# Reading side-chain changes in a minibinder for an acyl-CoA thioesterase

The target is a bacterial acyl-CoA thioesterase, an enzyme that hydrolyzes acyl-CoA thioesters. Its site combines an exposed strand edge, a largely nonpolar helix face and a charged patch toward the C-terminus. The 63-residue minibinder pairs its first strand with that edge, lays its first helix against the nonpolar face, and reaches the charged patch with its second helix and nearby loops.

Target sequence: MQPPDANSNGFVHGGSIMKLVDTIAGVAAIRHAQSRVVTAQVDSLSFLAPVHIGDVVTFEAVVTQAWHTSMEVKVVVHREDALRGERTLTTTAYLTMVAVDQDGHPVEIPSLEPSTDRERERQAAAEVRREERIHLRERLGT

Starting binder sequence: HIDWDLVVRVLQKAAADFVEEKLRAGESEEARRRDVKIILKIWTYKDGSVEAKVTMLPADAPN

Structure prediction before any mutation:
């Protein structure tokens, strides 16, 4: 299968974007945890627009909330048309990352300490997403 | 068309270099408790080459 990535469906293209999203999420998580991390789950991932040759692609990763040994990372991907500079949202993802030691055991990480309303809102939204994930597991069984 | 395997490799190298620097330099726990945004930019060129850069900003800073 060789369709060009620029306008193909996301299967080969989406797999590459997923690798990049996982990579940037890991960078944000490792920086926060100061340890190795593993991806525990990809909570959601939406592909909204393709990327073309000549575009500048920007990945933005933010640790939105940190718990005892885990954290949520939001990744947002934009493409920028080289000619006009117009930014288009192409992907949004939420990932749960777990900090681990060299043996793969979870390790404690610092909590986020918000000081602005924007920071508090991000944490609150992350808590809602976590509660919904837990609720869904309980309703569908483990 | 875009060589996505190359893009992945270039980005992963840039990410690894950034991570190595952050672990070596060591940020205080206080600094780590603040929201930051990690930004990776990728440029693709018609000759097939790829560039990537990683930066860190406060989470609410303009891009």
């Amino acid at each position: 299968m060789q369709p060009p990535d620029a306008n193909s469906n996301g299967f080969v293209h989406g797999g590459s974007i997923m690798k990049l999203v996982d990579t940037i999420a890991g960078v944000a998580a490792i920086r926060h945890a100061q340890s190795r991390v593993v991806t525990a789950q990809v909570d959601s991932l939406s592909f909204l627009a393709p990327v073309h040759i000549g575009d500048v692609v920007t990945f933005e990763a933010v640790v939105t909330q940190a718990w005892h040994t885990s954290m949520e990372v939001k990744v947002v991907v934009h493409r920028e048309d080289a000619l006009r500079g117009e930014r288009t949202l192409t992907t949004t993802a939420y990932l749960t990352m777990v900090a681990v030691d060299q043996d793969g055991h979870p390790v404690e990480i610092p909590s986020l300490e918000p000081s602005t309303d924007r920071e508090r809102e991000r944490q609150a939204a992350a808590e809602v997403r976590r509660e919904e994930r837990i609720h869904l597991r309980e309703r569908l069984g483990t | 068309h875009i060589d996505w395997d190359l893009v992945v490799r270039v980005l992963q190298k840039a990410a690894a270099d950034f991570v190595e620097e952050k672990l070596r330099a060591g940020e205080s726990e206080e600094a780590r408790r603040r929201d930051v945004k990690i930004i990776l930019k990728i440029w693709t060129y018609k000759d097939g080459s790829v560039e990537a850069k990683v930066t860190m900003l406060p989470a609410d800073a303009p891009n």

Nothing here has been measured in a laboratory: both the structures and the effects on binding are computed. Each variant is compared with the parent sequence, meaning the best design up to that point.

## R32K

Can lysine stand in for Arg32 in the binder's second helix? Predicted affinity falls. Lysine keeps the charge and the packing against target Gln34 and Pro110, but loses arginine's side-chain hydrogen bond to the backbone of target His32. Positive charge alone seems insufficient here.

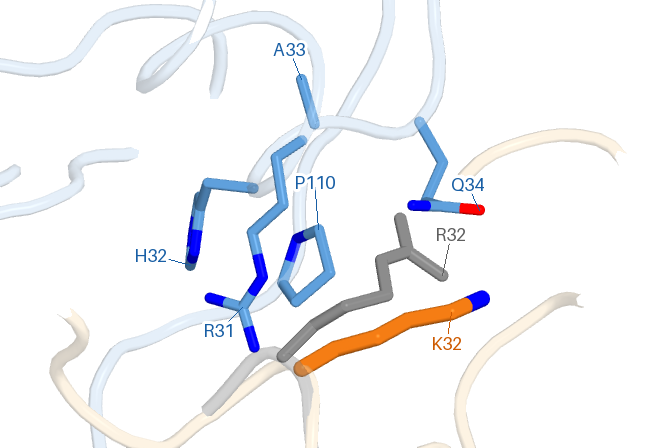
R32K, with the old side chain gray, the new one orange, and target residues including His32, Gln34 and Pro110 blue. Each close-up shows one of several predicted models, with close polar atoms joined by dashes; the discussion ignores those that don't recur across predictions.

## V19F

What happens when Val19, in the binder's first helix, becomes phenylalanine? The change is predicted to be tolerated, and the parent sequence stays. The ring retains valine's contacts with target Val27 and Ile30 and also reaches Arg31, without evident benefit.

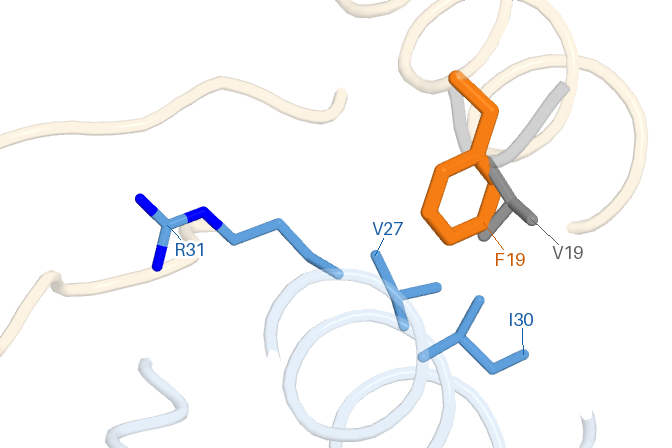
V19F beside target Val27, Ile30 and Arg31.

## H1F

How does phenylalanine fare in place of the binder's N-terminal histidine? It is favored by the calculation, and H1F is carried forward. His1 only grazes target Ile53, whereas Phe1 rests against target Asn9. The less polar ring may cover this surface better.

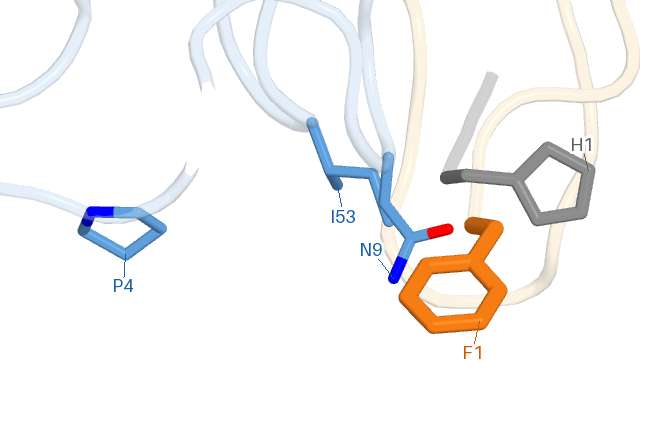
H1F near target Pro4, Asn9 and Ile53.

## E27S

Does it matter if binder Glu27, in the loop between the helices, shortens to serine? Predicted affinity falls sharply. Glutamate forms a salt bridge with target Arg31, while the small, neutral serine merely brushes Gln34. Binder Lys22 also loses contact with Arg31, so the charge pair probably helps organize this region.

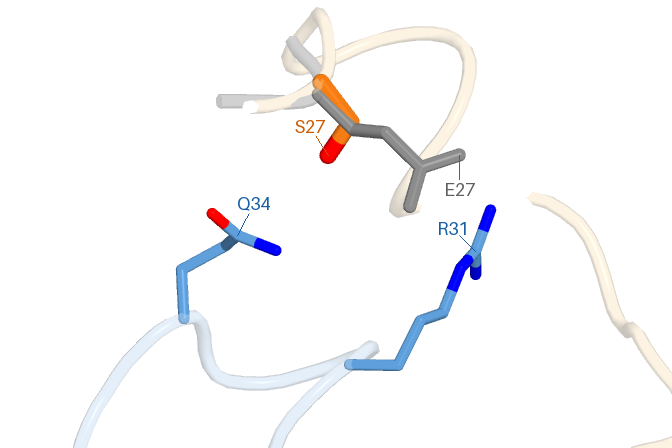
E27S with target Arg31 and Gln34.

## D35P

What does proline do in place of Asp35, just before the binder's first strand? The modelled interface improves, and D35P joins the parent sequence. Aspartate makes a salt bridge with target Arg122 but sits close to the negative Glu119. Proline gives up the bridge and lies against target Pro114 and Glu119. Less repulsion, perhaps with a stiffer loop, could explain the gain.

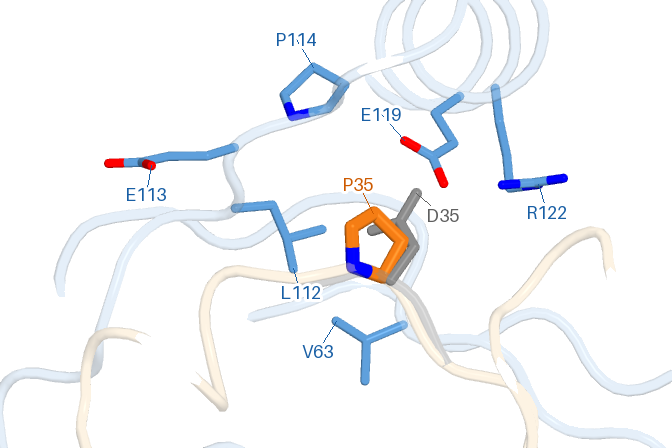
D35P among target Pro114, Glu119 and Arg122.

## K22M

What if Lys22, in the binder's first helix, becomes an uncharged methionine? Predicted affinity holds steady, and lysine stays. Both side chains lean on target Arg31, and methionine also touches Ile30. Their shared long, flexible shape may matter more than charge.

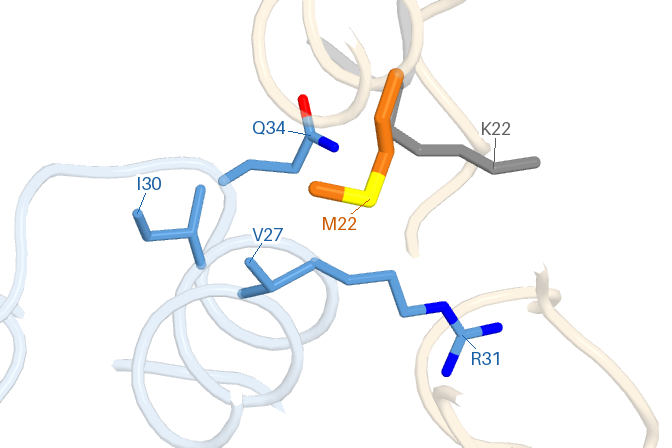
K22M beside target Ile30 and Arg31.

## A15V and K41G

How does the binder respond to A15V in its first helix together with K41G in its first strand? The pair is disfavored by the calculation. Val15 meets target Thr23 and Val27 more fully than alanine does, while Gly41 loses most of lysine's contact with target Thr58. Glycine often destabilizes strands and valine is a weaker helix former than alanine, so either could be responsible.

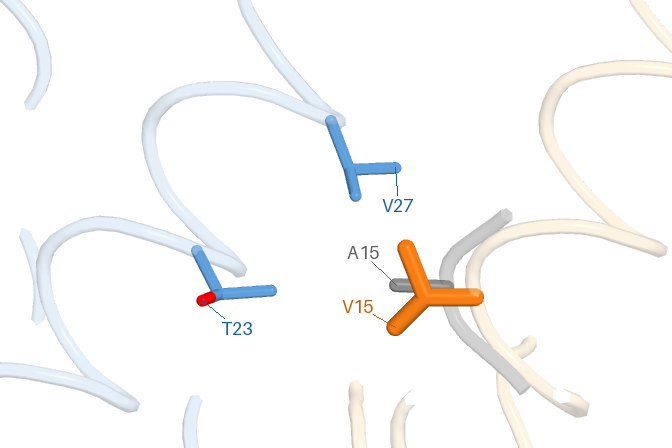
A15V facing target Thr23 and Val27.

## P35L and I42V

What follows from combining P35L in the binder's loop with I42V in its first strand? The modelled interface is about as good as before, and neither is kept. Leu35 adds contacts with target Leu112 and Arg122. Val42 preserves the backbone bond to target Val57 but no longer reaches Phe59. The effects may cancel, or both may be small.

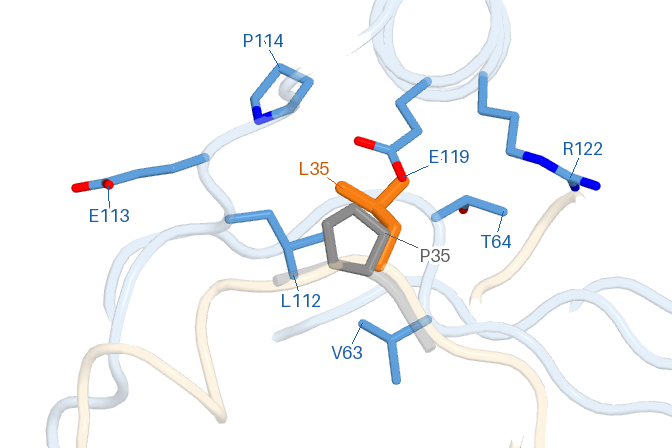
P35L among target Leu112, Pro114, Glu119 and Arg122.

## V36I

Does an extra carbon register when Val36, at the start of the binder's first strand, becomes isoleucine? The calculation shows no real preference, so valine remains. Both residues sit against target Arg31, and the larger one finds no new partner.

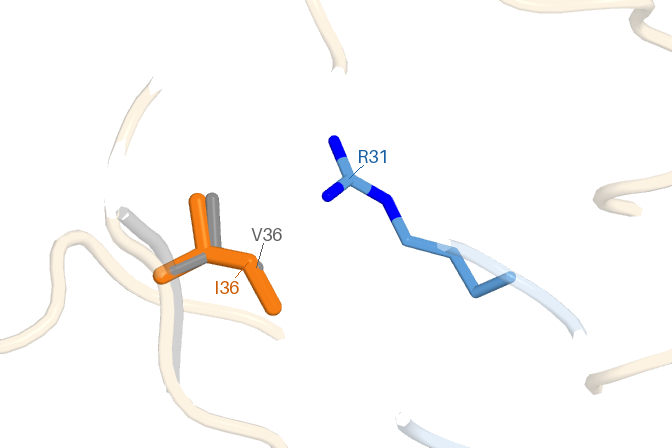
V36I next to target Arg31.

## R32Y and L40V

What comes of R32Y in the binder's second helix alongside L40V in its first strand? Together they are predicted to be damaging. Tyr32, like lysine earlier, lacks the side-chain hydrogen bond to the backbone of target His32. Val40 still touches target Ile24 and pairs with the backbone of Phe59, but loses leucine's packing on Phe59. Both losses may contribute.

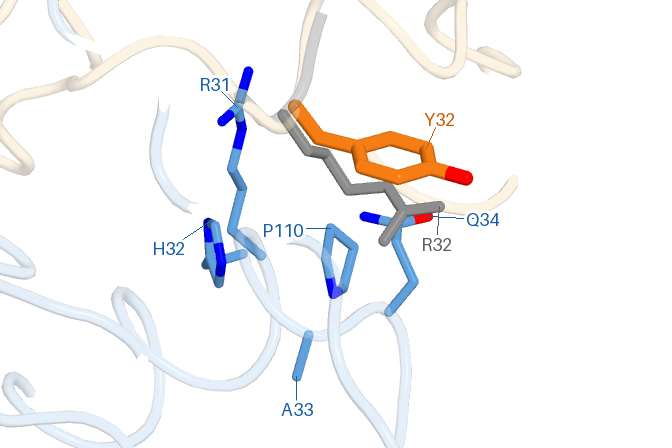
R32Y near target His32, Gln34 and Pro110.

## L11G and G26K

Where do L11G in the binder's first helix and G26K in the following loop lead? Predicted affinity rises, and both enter the parent sequence. Leu11 touches target Leu20, Thr23 and Phe59, whereas glycine only skims Leu20. Position 26 hardly contacts target Gln34 before or after.

Elsewhere, binder Gln12 gains a hydrogen bond to target Thr23, and binder Trp4 and Val8 gain contacts with target Ile17 and Ser16, respectively. The helix may settle differently, but the changed residues' own contacts do not explain the result, and neither can be credited alone.

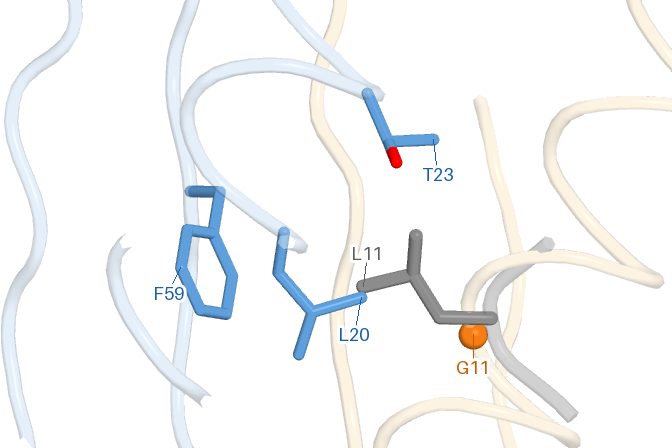
L11G opposite target Leu20, Thr23 and Phe59.

## T44L and P62E

What is the effect of T44L in the binder's first strand plus P62E in its tail? Predicted affinity scarcely moves, and neither is adopted. Leucine loses threonine's side-chain hydrogen bonds to target Gly54 and Asp55, but bonds to both through its backbone and touches Val57. Position 62 has no lasting target contact in either form.

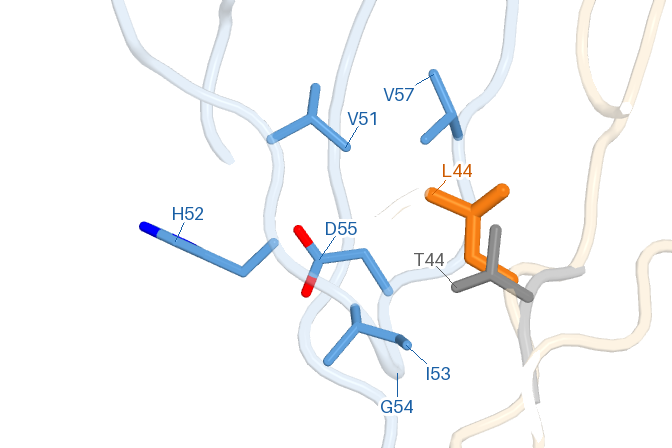
T44L beside target Gly54, Asp55 and Val57.

## R33H

Can histidine replace Arg33 in the binder's second helix? This variant is predicted to be tolerated, though it does not displace the parent sequence. The salt bridge to target Glu113 disappears, while the backbone bond to that residue and the packing on Pro110 survive.

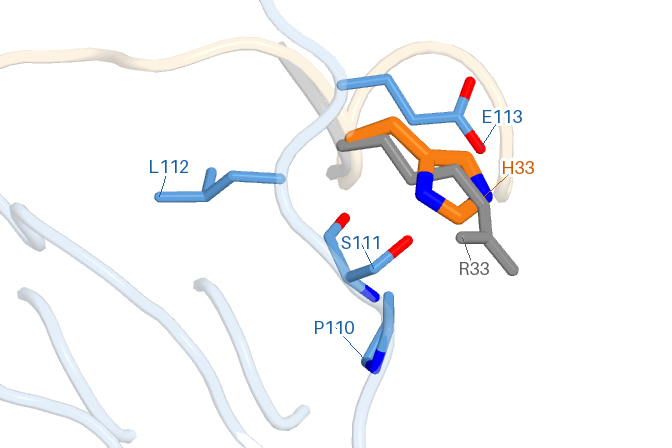
R33H with target Pro110, Ser111 and Glu113.

## R33E

And if binder Arg33 becomes glutamate, reversing its charge? Predicted affinity is essentially unchanged, and arginine stays. Glu33 puts a negative charge near target Glu113 yet keeps the backbone hydrogen bond with it. That bond, common to all three residues tried, may count for more than the side chain.

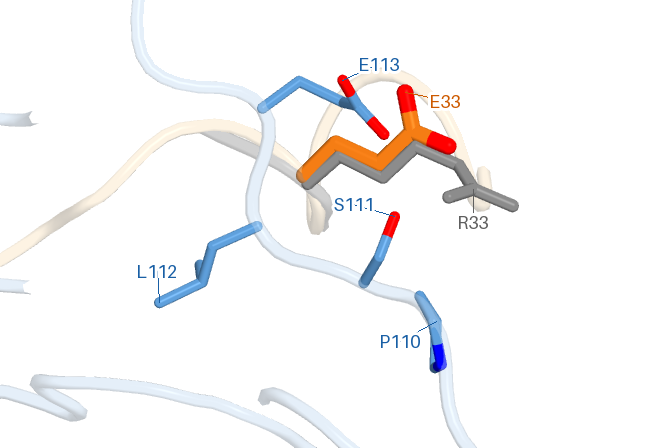
R33E with target Pro110, Ser111 and Glu113.

## F1Y and R33H

How does R33H behave when paired with F1Y at the binder's N-terminus? The calculation rates the variant level with the parent sequence, which is retained. His33 again keeps the backbone bond to target Glu113. In this parent Phe1 only brushes target Ile53, and tyrosine adds just a glancing contact with Ser8.

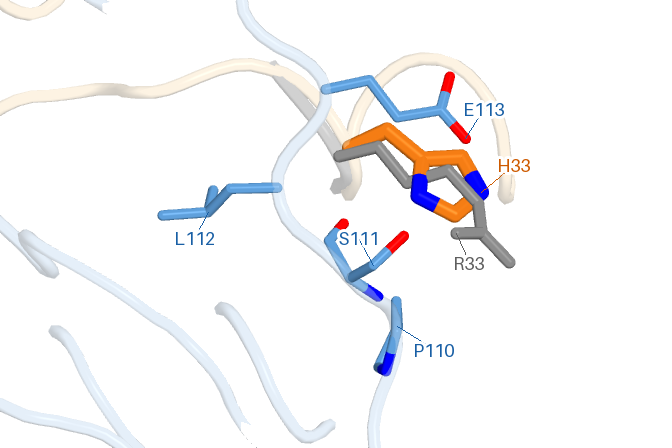
R33H in the paired variant, near target Pro110 and Glu113.

## P35R and I39F

What happens with P35R in the binder's loop and I39F in its first strand? The modelled interface deteriorates. Where proline touches only target Glu119, arginine also reaches Val62 and Leu112 and forms hydrogen bonds with Gln123 and the backbones of Val63 and Thr64. Phe39, like isoleucine, lies against target Glu60. Meanwhile, binder Lys22 and Leu23 lose their packing on target Arg31 and Ile30. The added contacts may come at the expense of the helix's fit, but the two changes cannot be separated.

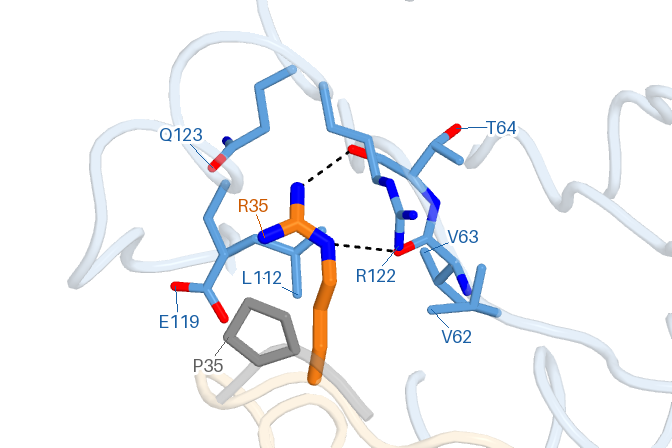
P35R among target Val63, Thr64, Glu119 and Gln123.

## What this target wants from a binder

The best design carries H1F, L11G, G26K and D35P. The calculation favors it by a wide margin over the start and models its interface with confidence.

Final binder sequence: FIDWDLVVRVGQKAAADFVEEKLRAKESEEARRRPVKIILKIWTYKDGSVEAKVTMLPADAPN

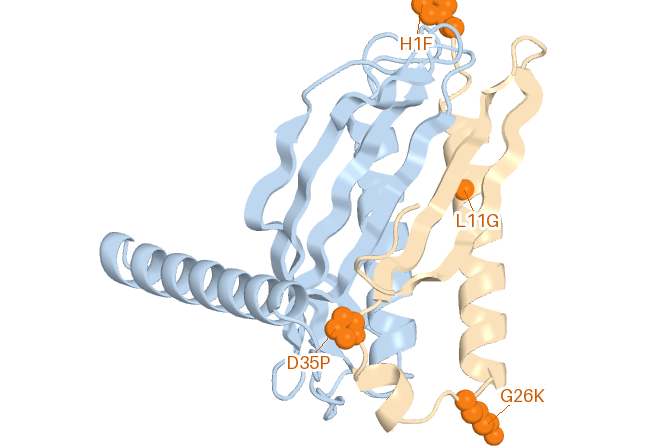
The final complex, with the target pale blue, the binder pale orange and the side chains that differ from the start as orange spheres.

In the model, binder Ile38, Leu40, Ile42 and Thr44 pair their backbones with target Ala61, Phe59, Val57 and Asp55. Alongside, the nonpolar binder residues Trp4, Val8, Phe18, Val19 and Leu23 cover the target helix from Ser16 to Ile30.

On this binder framework, the predictions most clearly favor glutamate at 27, opposite target Arg31. They also favor arginine at 32, bonding to the backbone of target His32, an uncharged residue such as proline at 35, phenylalanine or tyrosine at 1, and Gly11 together with Lys26. Binder positions 19, 22, 33 and 36 accept the changes tried.

The predictions argue against removing the Glu27 salt bridge or replacing Arg32. More tentatively, since these come from paired changes, they discourage trimming binder strand residues 40 and 41, putting valine at 15, or combining Arg35 with Phe39.